The binder covered a surface of ubiquitin-like protein 5 from Chromadorea formed mostly by loops, with aromatic and aliphatic side chains flanked by charged ones. All structures and binding effects described here were computed, and none is an experimental observation.

Target sequence: MASQTQGIQQLLAAEKRAAEKINEARKRKNQHLSPSEASKPLFSDRFRRVPKPVKMIEVTVNDRLGKKVRVKCNPNDTIGDLKKLIAAQTGTRHEKIVLKKWYVIYKDHITLMDYEIHDGFNFELYYQ

Starting minibinder: SDSDDSSEEDLAEIERLAAELRALIRENGGSDFMENLKRPDAEERRERFDRIVERMNSIDNPKATRMLQRILEAL

The two are predicted to dock like this:
């Protein structure tokens, strides 16, 4: 399957979800967060801090058929760990799972925290 | 340690791809960009868009993901 075609289908799926109102709310939220982080002096210090315990979060995962799966996970989990949790609940193989949001593809080895994924985040579930 | 060098190279590539994507959007309708991608005569535009997205998704750095999201959410 050509990746060019998948890019366009991902765009159309995002528009079809009629997410403009949700995008506008996220845009306002993102604008609120982003300007102060531009100064960047604290990011290096954070990597050297002693880790704190973090609370579990719940994410949702929607497939193309509209089935919604709720998954409790740790922000320190990687996307790969999350795929294993999803696979266990759905009876699928984690290697077949691709997690996206619009046309963004989430990488297995990066943590939910590093992606800034928070409680209530919704992933789109695809199979490769 | 050595992850700093990798991160700087990633950031440079992310900024370059972001600039390329923003230029493509600006050249092709701005807020109408997604509609303009659907036009039958927009094959080259779709190919450029798909290439940029694919390259951005290939970067193993969450900042690439966040930059791509930020640009596209602003449409």
């Amino acid at each position: 399957m050509a990746s060019q075609t998948q890019g366009i289908q991902q765009l159309l799926a995002a528009e079809k979800r009629a997410a403009e109102k949700i995008n506008e709310a996220r845009k306002r939220k993102n604008q609120h967060l982003s300007p102060s982080e531009a100064s960047k002096p604290l990011f290096s210090d954070r990597f050297r801090r002693v880790p704190k315990p973090v609370k579990m979060i719940e994410v949702t995962v929607n497939d193309r058929l509209g089935k919604k799966v709720r998954v409790k996970c740790n922000p320190n989990d990687t996307i790969g760990d999350l795929k294993k949790l999803i696979a266990a609940q759905t009876g699928t193989r984690h290697e077949k799972i691709v997690l996206k949001k619009w046309y963004v593809i989430y990488k297995d080895h990066i943590t939910l925290m590093d992606y800034e994924i928070h409680d209530g985040f919704n992933f789109e579930l695809y199979y490769q | 340690s050595d992850s700093d060098d990798s991160s700087e190279e990633d950031l440079a590539e992310i900024e370059r791809l972001a600039a390329e994507l923003r230029a493509l959007i600006r050249e092709n309708g701005g807020s109408d960009f997604m509609e303009n991608l659907k036009r039958p005569d927009a094959e080259e535009r779709r190919e450029r868009f798909d290439r940029i997205v694919e390259r951005m998704n290939s970067i193993d750095n969450p900042k690439a993901t966040r930059m791509l999201q930020r640009i596209l959410e602003a449409l």

The covered surface ran from target K101 through W102, Y103 and V104 to a short helix holding D114 and Y115, and on to E116 and F121. Residues numbered above 100 always belong to the target, and all substitutions were in the 75-residue binder. Each variant was made from, and compared with, the best design so far, called the template.

## Variant 1: L72H

L72H was predicted to strengthen binding. In binder helix 4, leucine had rested against Y103, whereas histidine met W102, possibly a better partner for its flat ring. The binder shifted, bringing its M34 and F49 onto W102 and R66 onto Y115, while Q69 left V104. This became the template.

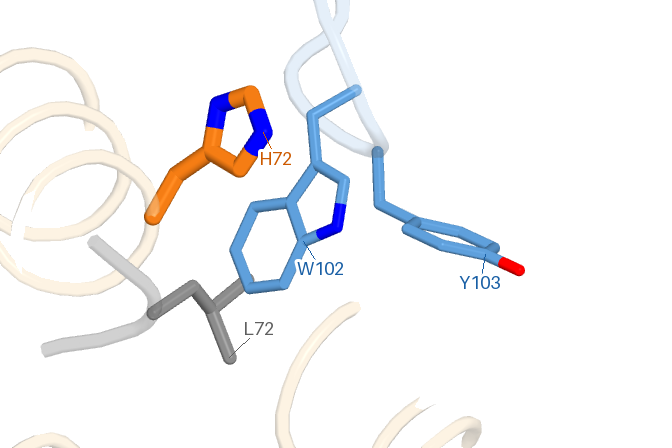
L72H beside target W102 and Y103, with the old side chain gray, the new one orange and target residues blue. Throughout, dashed lines are the polar contacts of just the one model drawn; the text counts only contacts that most of the models share.

## Variant 2: D60P

With D60P, predicted binding was much weaker. The loop aspartate had hydrogen-bonded to H109, and the variant could not be placed reliably on the target. Proline cannot make that side-chain bond and may also have strained the loop.

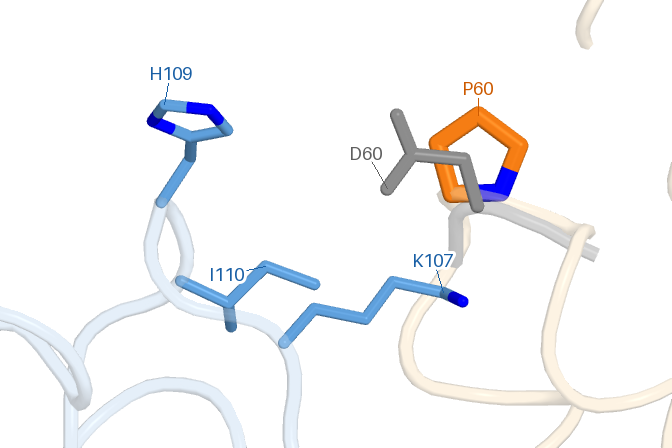
D60P with target K107, H109 and I110.

## Variant 3: R45A

R45A left predicted binding about the same. Neither arginine nor alanine at this helix 3 position kept a lasting contact with the target, and the substitution was not retained.

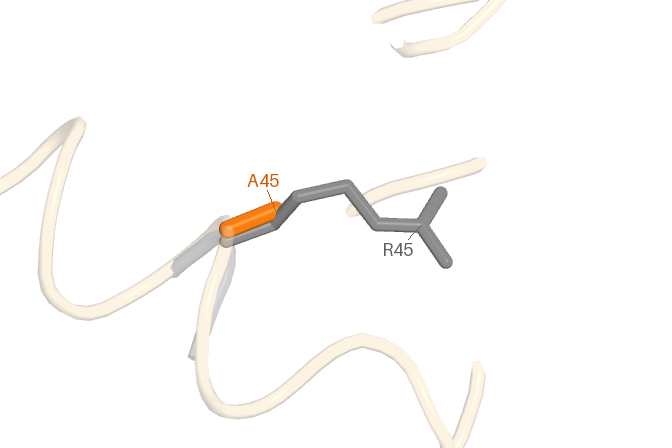
R45A, with the old binder overlaid on the new pose and no target residue near enough to show.

## Variant 4: T65W

T65W came out far behind in the prediction. Threonine in helix 4 had sat against V104, Y106 and Y115. Tryptophan gave no dependable binding arrangement, probably because its large ring did not fit among them.

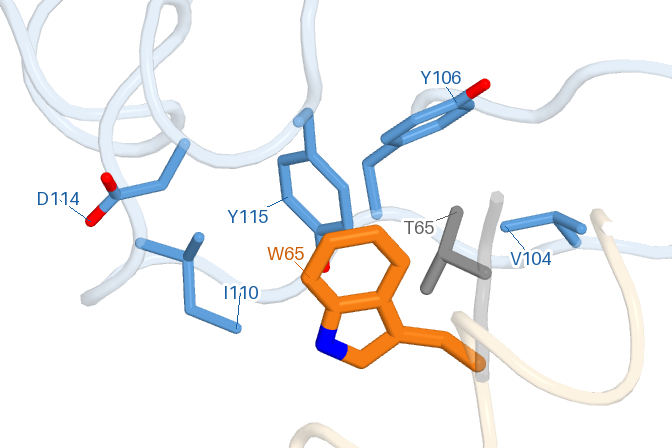
T65W among target V104, Y106, I110, D114 and Y115.

## Variant 5: N57Y

N57Y was predicted to weaken binding greatly, and the complex became uncertain. From helix 3, the asparagine side chain had hydrogen-bonded to the backbone of Y103 and I105, while its own backbone bonded to K107. Tyrosine presumably could not reproduce the compact amide's fit against the target's main chain.

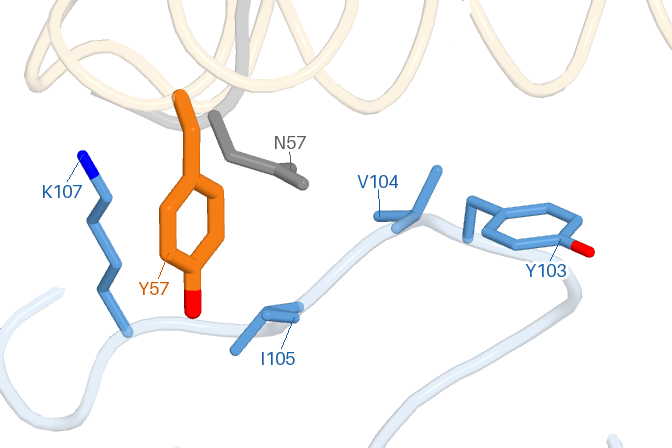
N57Y overlaid on the earlier pose, with target Y103, V104, I105 and K107.

## Variant 6: D4S+D50H

D4S+D50H came out ahead in the prediction. Position 4 in helix 1 had no persistent target contact before or after. In helix 3, D50 had also lacked one, but histidine leaned against Y103 as the pose adjusted. That ring contact was a plausible cause, although neither substitution was tested alone. Both entered the template.

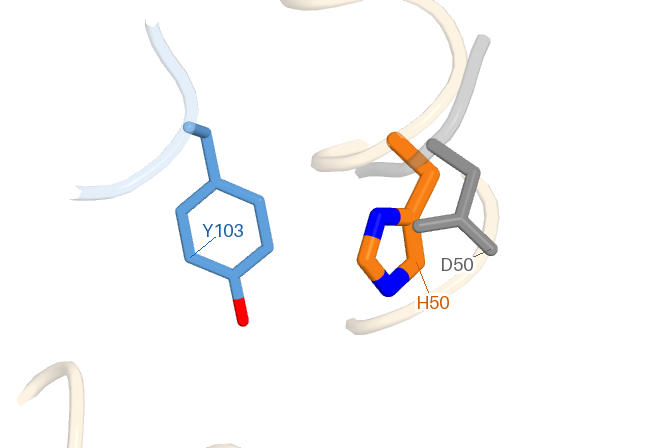
D50H beside target Y103.

## Variant 7: V53A

The V53A variant was predicted to bind far more weakly. Valine in helix 3 had pressed against Y103, which alanine only grazed. The binder moved, separating its M34 from Y103 and R66 from Y115. Valine's extra nonpolar bulk apparently helped seat the wider interface.

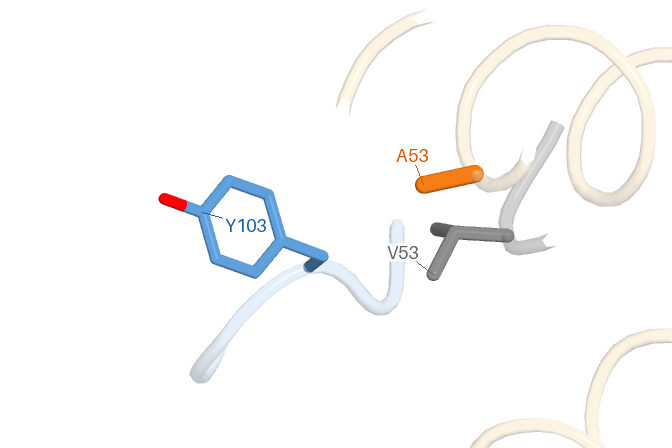
V53A beside target Y103.

## Variant 8: R66H+H72Y

Predicted binding was far weaker for R66H+H72Y, both in helix 4. H66 still contacted Y115 and E116 and bonded to the backbone of D114, now also that of Y115, but lacked arginine's salt bridge to E116. Y72 stayed against W102, while binder L75 lost that contact as the pose changed. The missing charge pair may have mattered, but the two effects could not be separated.

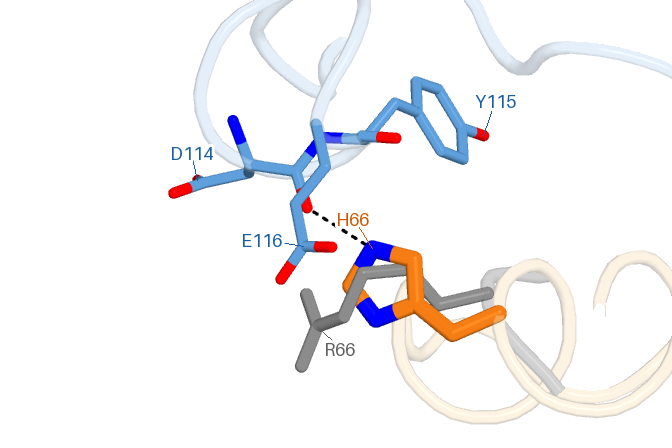
R66H with target D114, Y115 and E116.

## Variant 9: F49Y

F49Y was predicted to weaken binding sharply. Phenylalanine in helix 3 had nestled against W102 and Y103, and tyrosine yielded no trustworthy pose. The added hydroxyl may have been crowded or buried without a partner.

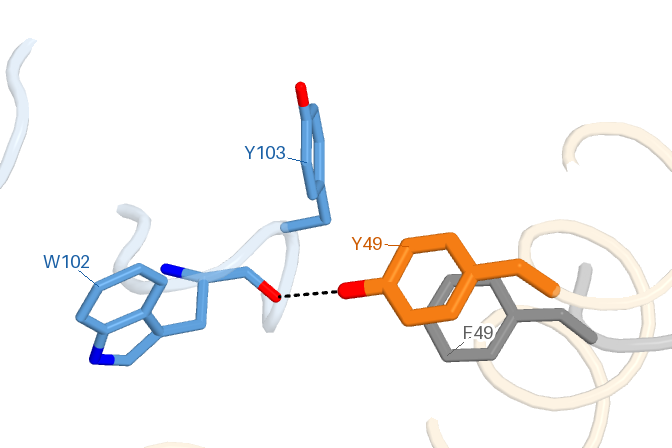
F49Y with target W102 and Y103.

## Variant 10: L68E+Q69K

L68E+Q69K fell far behind in the prediction, with no reliable placement. In helix 4, L68 had covered V104, while Q69 had only brushed V104, Y106, Y115 and F121. Charges probably suited this largely nonpolar patch poorly, though either substitution could have been responsible.

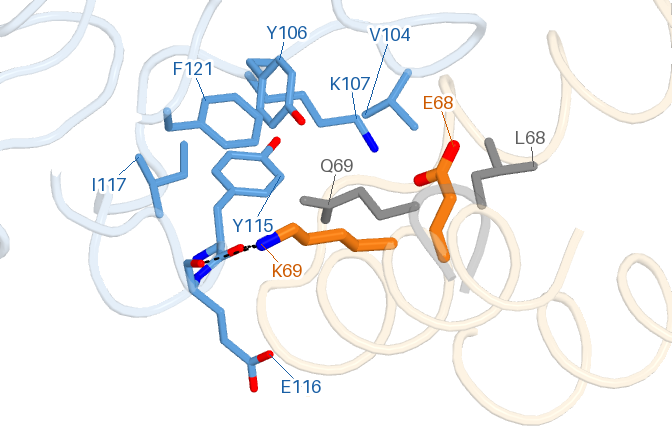
L68E+Q69K near target V104, Y106, Y115 and F121.

## Variant 11: D60G

D60G was predicted to bind more weakly. Glycine gave up the hydrogen bond to H109 and only skimmed K107 and I110, although the shifted binder gained a contact between its Q69 and Y106. Glycine and proline both removed the carboxylate, suggesting that its bond to H109 was useful.

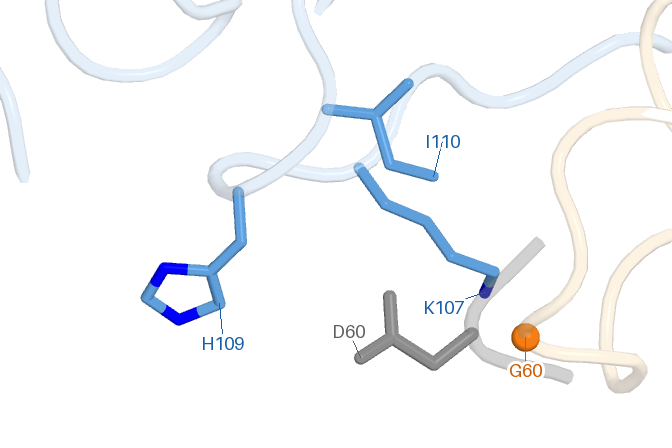
D60G with target K107, H109 and I110.

## Variant 12: M34H+V53T

For M34H+V53T, predicted binding was much weaker and the pose was unresolved. M34 in helix 2 had lain against W102 and Y103, and V53 against Y103. Both replacements were more polar, which may have spoiled the hydrophobic enclosure of those rings. Their individual contributions remained unknown.

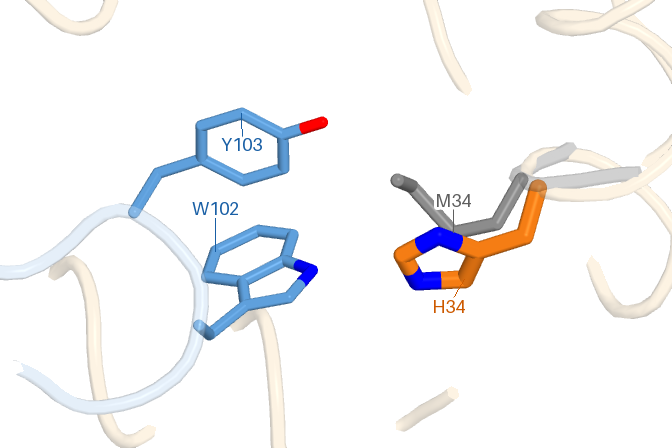
M34H overlaid on the earlier pose, with target W102 and Y103.

## Variant 13: Q69L

Q69L made predicted binding stronger. Glutamine's glancing contacts gave way to leucine resting against K101 and V104, and in the adjusted pose binder H72 hydrogen-bonded to W102. A nonpolar side chain probably better matched the valine and the lysine's hydrocarbon stem. Q69L joined the template.

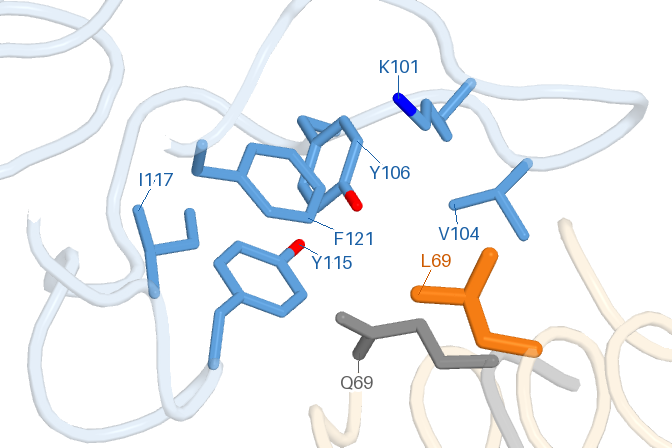
Q69L with target K101, V104, Y106, Y115 and F121.

## Variant 14: T65G

The T65G variant was predicted to bind much more tightly. Threonine's contacts with V104, Y106 and Y115 shrank to a faint touch on V104. Elsewhere, binder N57 settled against I105, and L69 exchanged V104 for F121. Glycine usually destabilizes a helix, but here removing the side chain may have relieved crowding, consistent with the tryptophan result. T65G was carried forward.

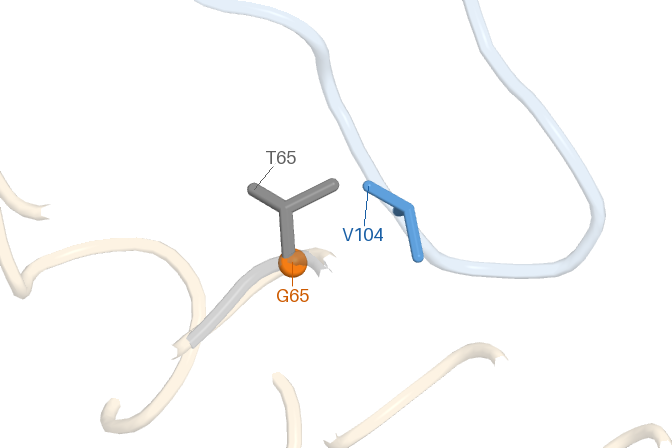
T65G beside target V104, with the old binder overlaid on the new pose.

## Variant 15: G65T+H72L

G65T+H72L, which restored two starting residues, was predicted to weaken binding greatly. T65 again met V104, Y106 and Y115, and L72 contacted W102 and Y103 without histidine's hydrogen bond. Binder F49 lost W102, L69 returned from F121 to V104, and D60 gained packing against H109. The result agreed with the earlier single substitutions, without showing how much each reversal cost.

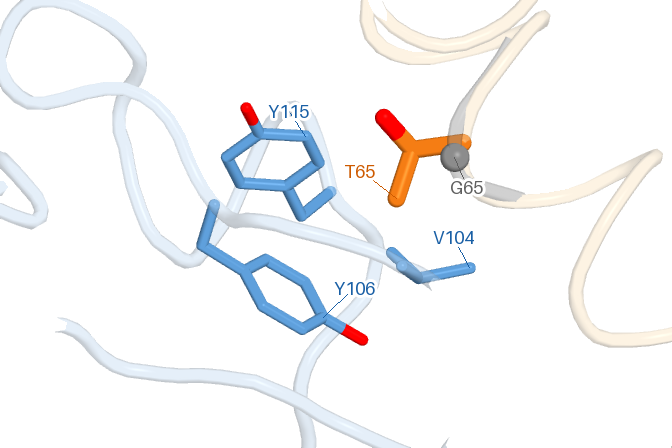
G65T with target V104, Y106 and Y115.

## Variant 16: N61F

N61F came out behind in the prediction. At this loop position, asparagine and phenylalanine alike made only marginal contact with I110. Binder M34 lost its contact with W102, but the local contacts offered no clear explanation.

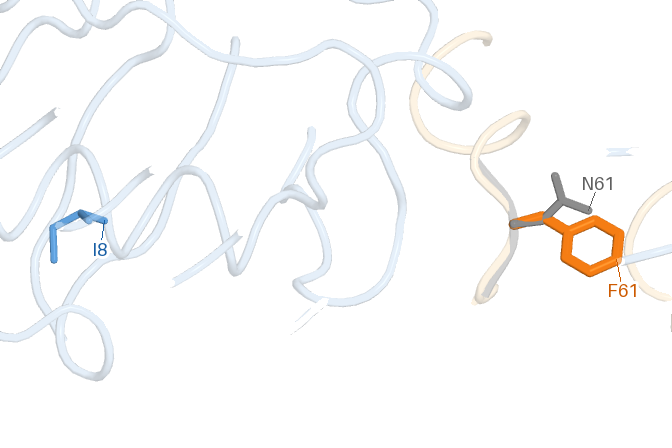
N61F with target I8.

## Variant 17: L75S

Predicted binding was essentially unchanged by L75S. The binder's terminal leucine had just reached W102, and serine made no sustained contact, so that light touch seemed dispensable. The template kept leucine.

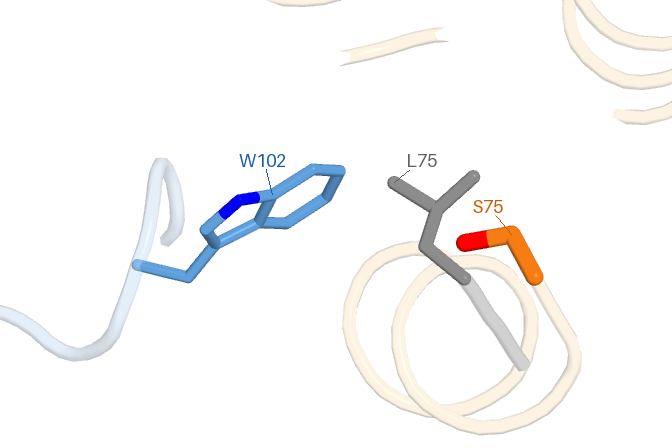
L75S near target W102.

## Variant 18: G65Y

With G65Y, the binder was predicted to bind far more weakly. Glycine had lain just within reach of V104, and tyrosine left no convincing pose. Like tryptophan, it was probably too large for the space.

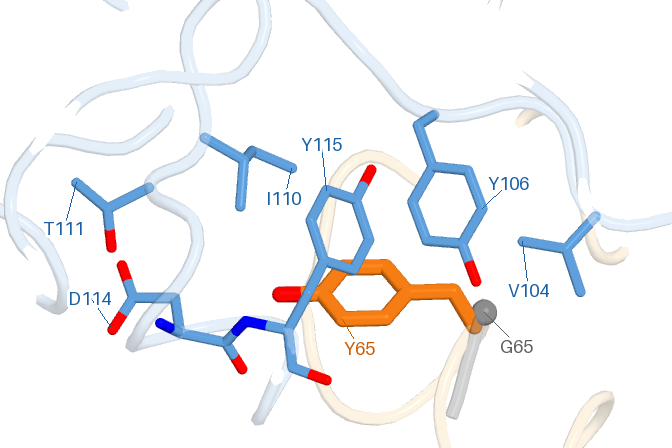
G65Y overlaid on the earlier pose, with target V104, Y106, I110, D114 and Y115.

## The resulting design

The best design was variant 14, carrying D4S+D50H+T65G+Q69L+L72H. Its predicted binding was much stronger than that of the starting design, and its interface was modelled with confidence.

Final sequence: SDSSDSSEEDLAEIERLAAELRALIRENGGSDFMENLKRPDAEERRERFHRIVERMNSIDNPKAGRMLLRIHEAL

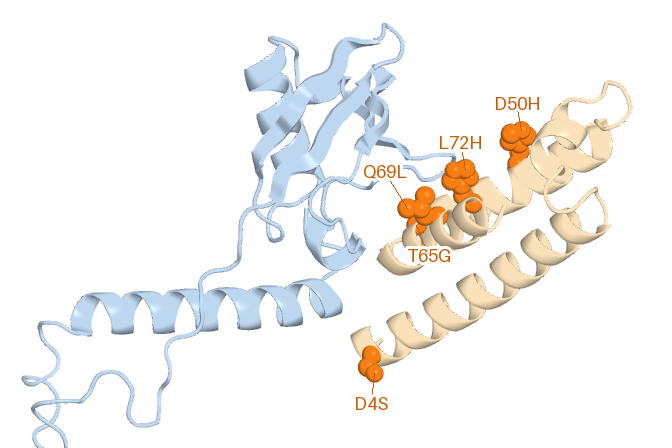
The final complex, with the target pale blue, the binder pale orange and side chains changed from the start as orange spheres.

## What the predictions favored

Around target W102 and Y103, the predictions favored a close, mostly hydrophobic enclosure from binder M34, F49 and V53. Histidine completed it at 72, hydrogen-bonding to W102, and at 50, whose benefit was seen only together with D4S. Shrinking V53 or adding a hydroxyl to F49 was unfavorable, as was making positions 34 and 53 more polar together.

Along helix 4, the preferred pattern was glycine at 65 and leucine at 69, against K101 and F121. L68 covered V104, and P62, never varied, met I110, D114 and Y115. Bulk at 65 and the pair of charges at 68 and 69 were choices to avoid.

The favored polar contacts came from a compact amide at 57 for the backbone of Y103 and I105, and aspartate at 60 for H109. Arginine at 66 paired with E116, although it was never replaced alone. Positions 45 and 75 tolerated smaller side chains, whereas the predictions argued against aromatic rings at 57 and 61, and against proline or glycine at 60.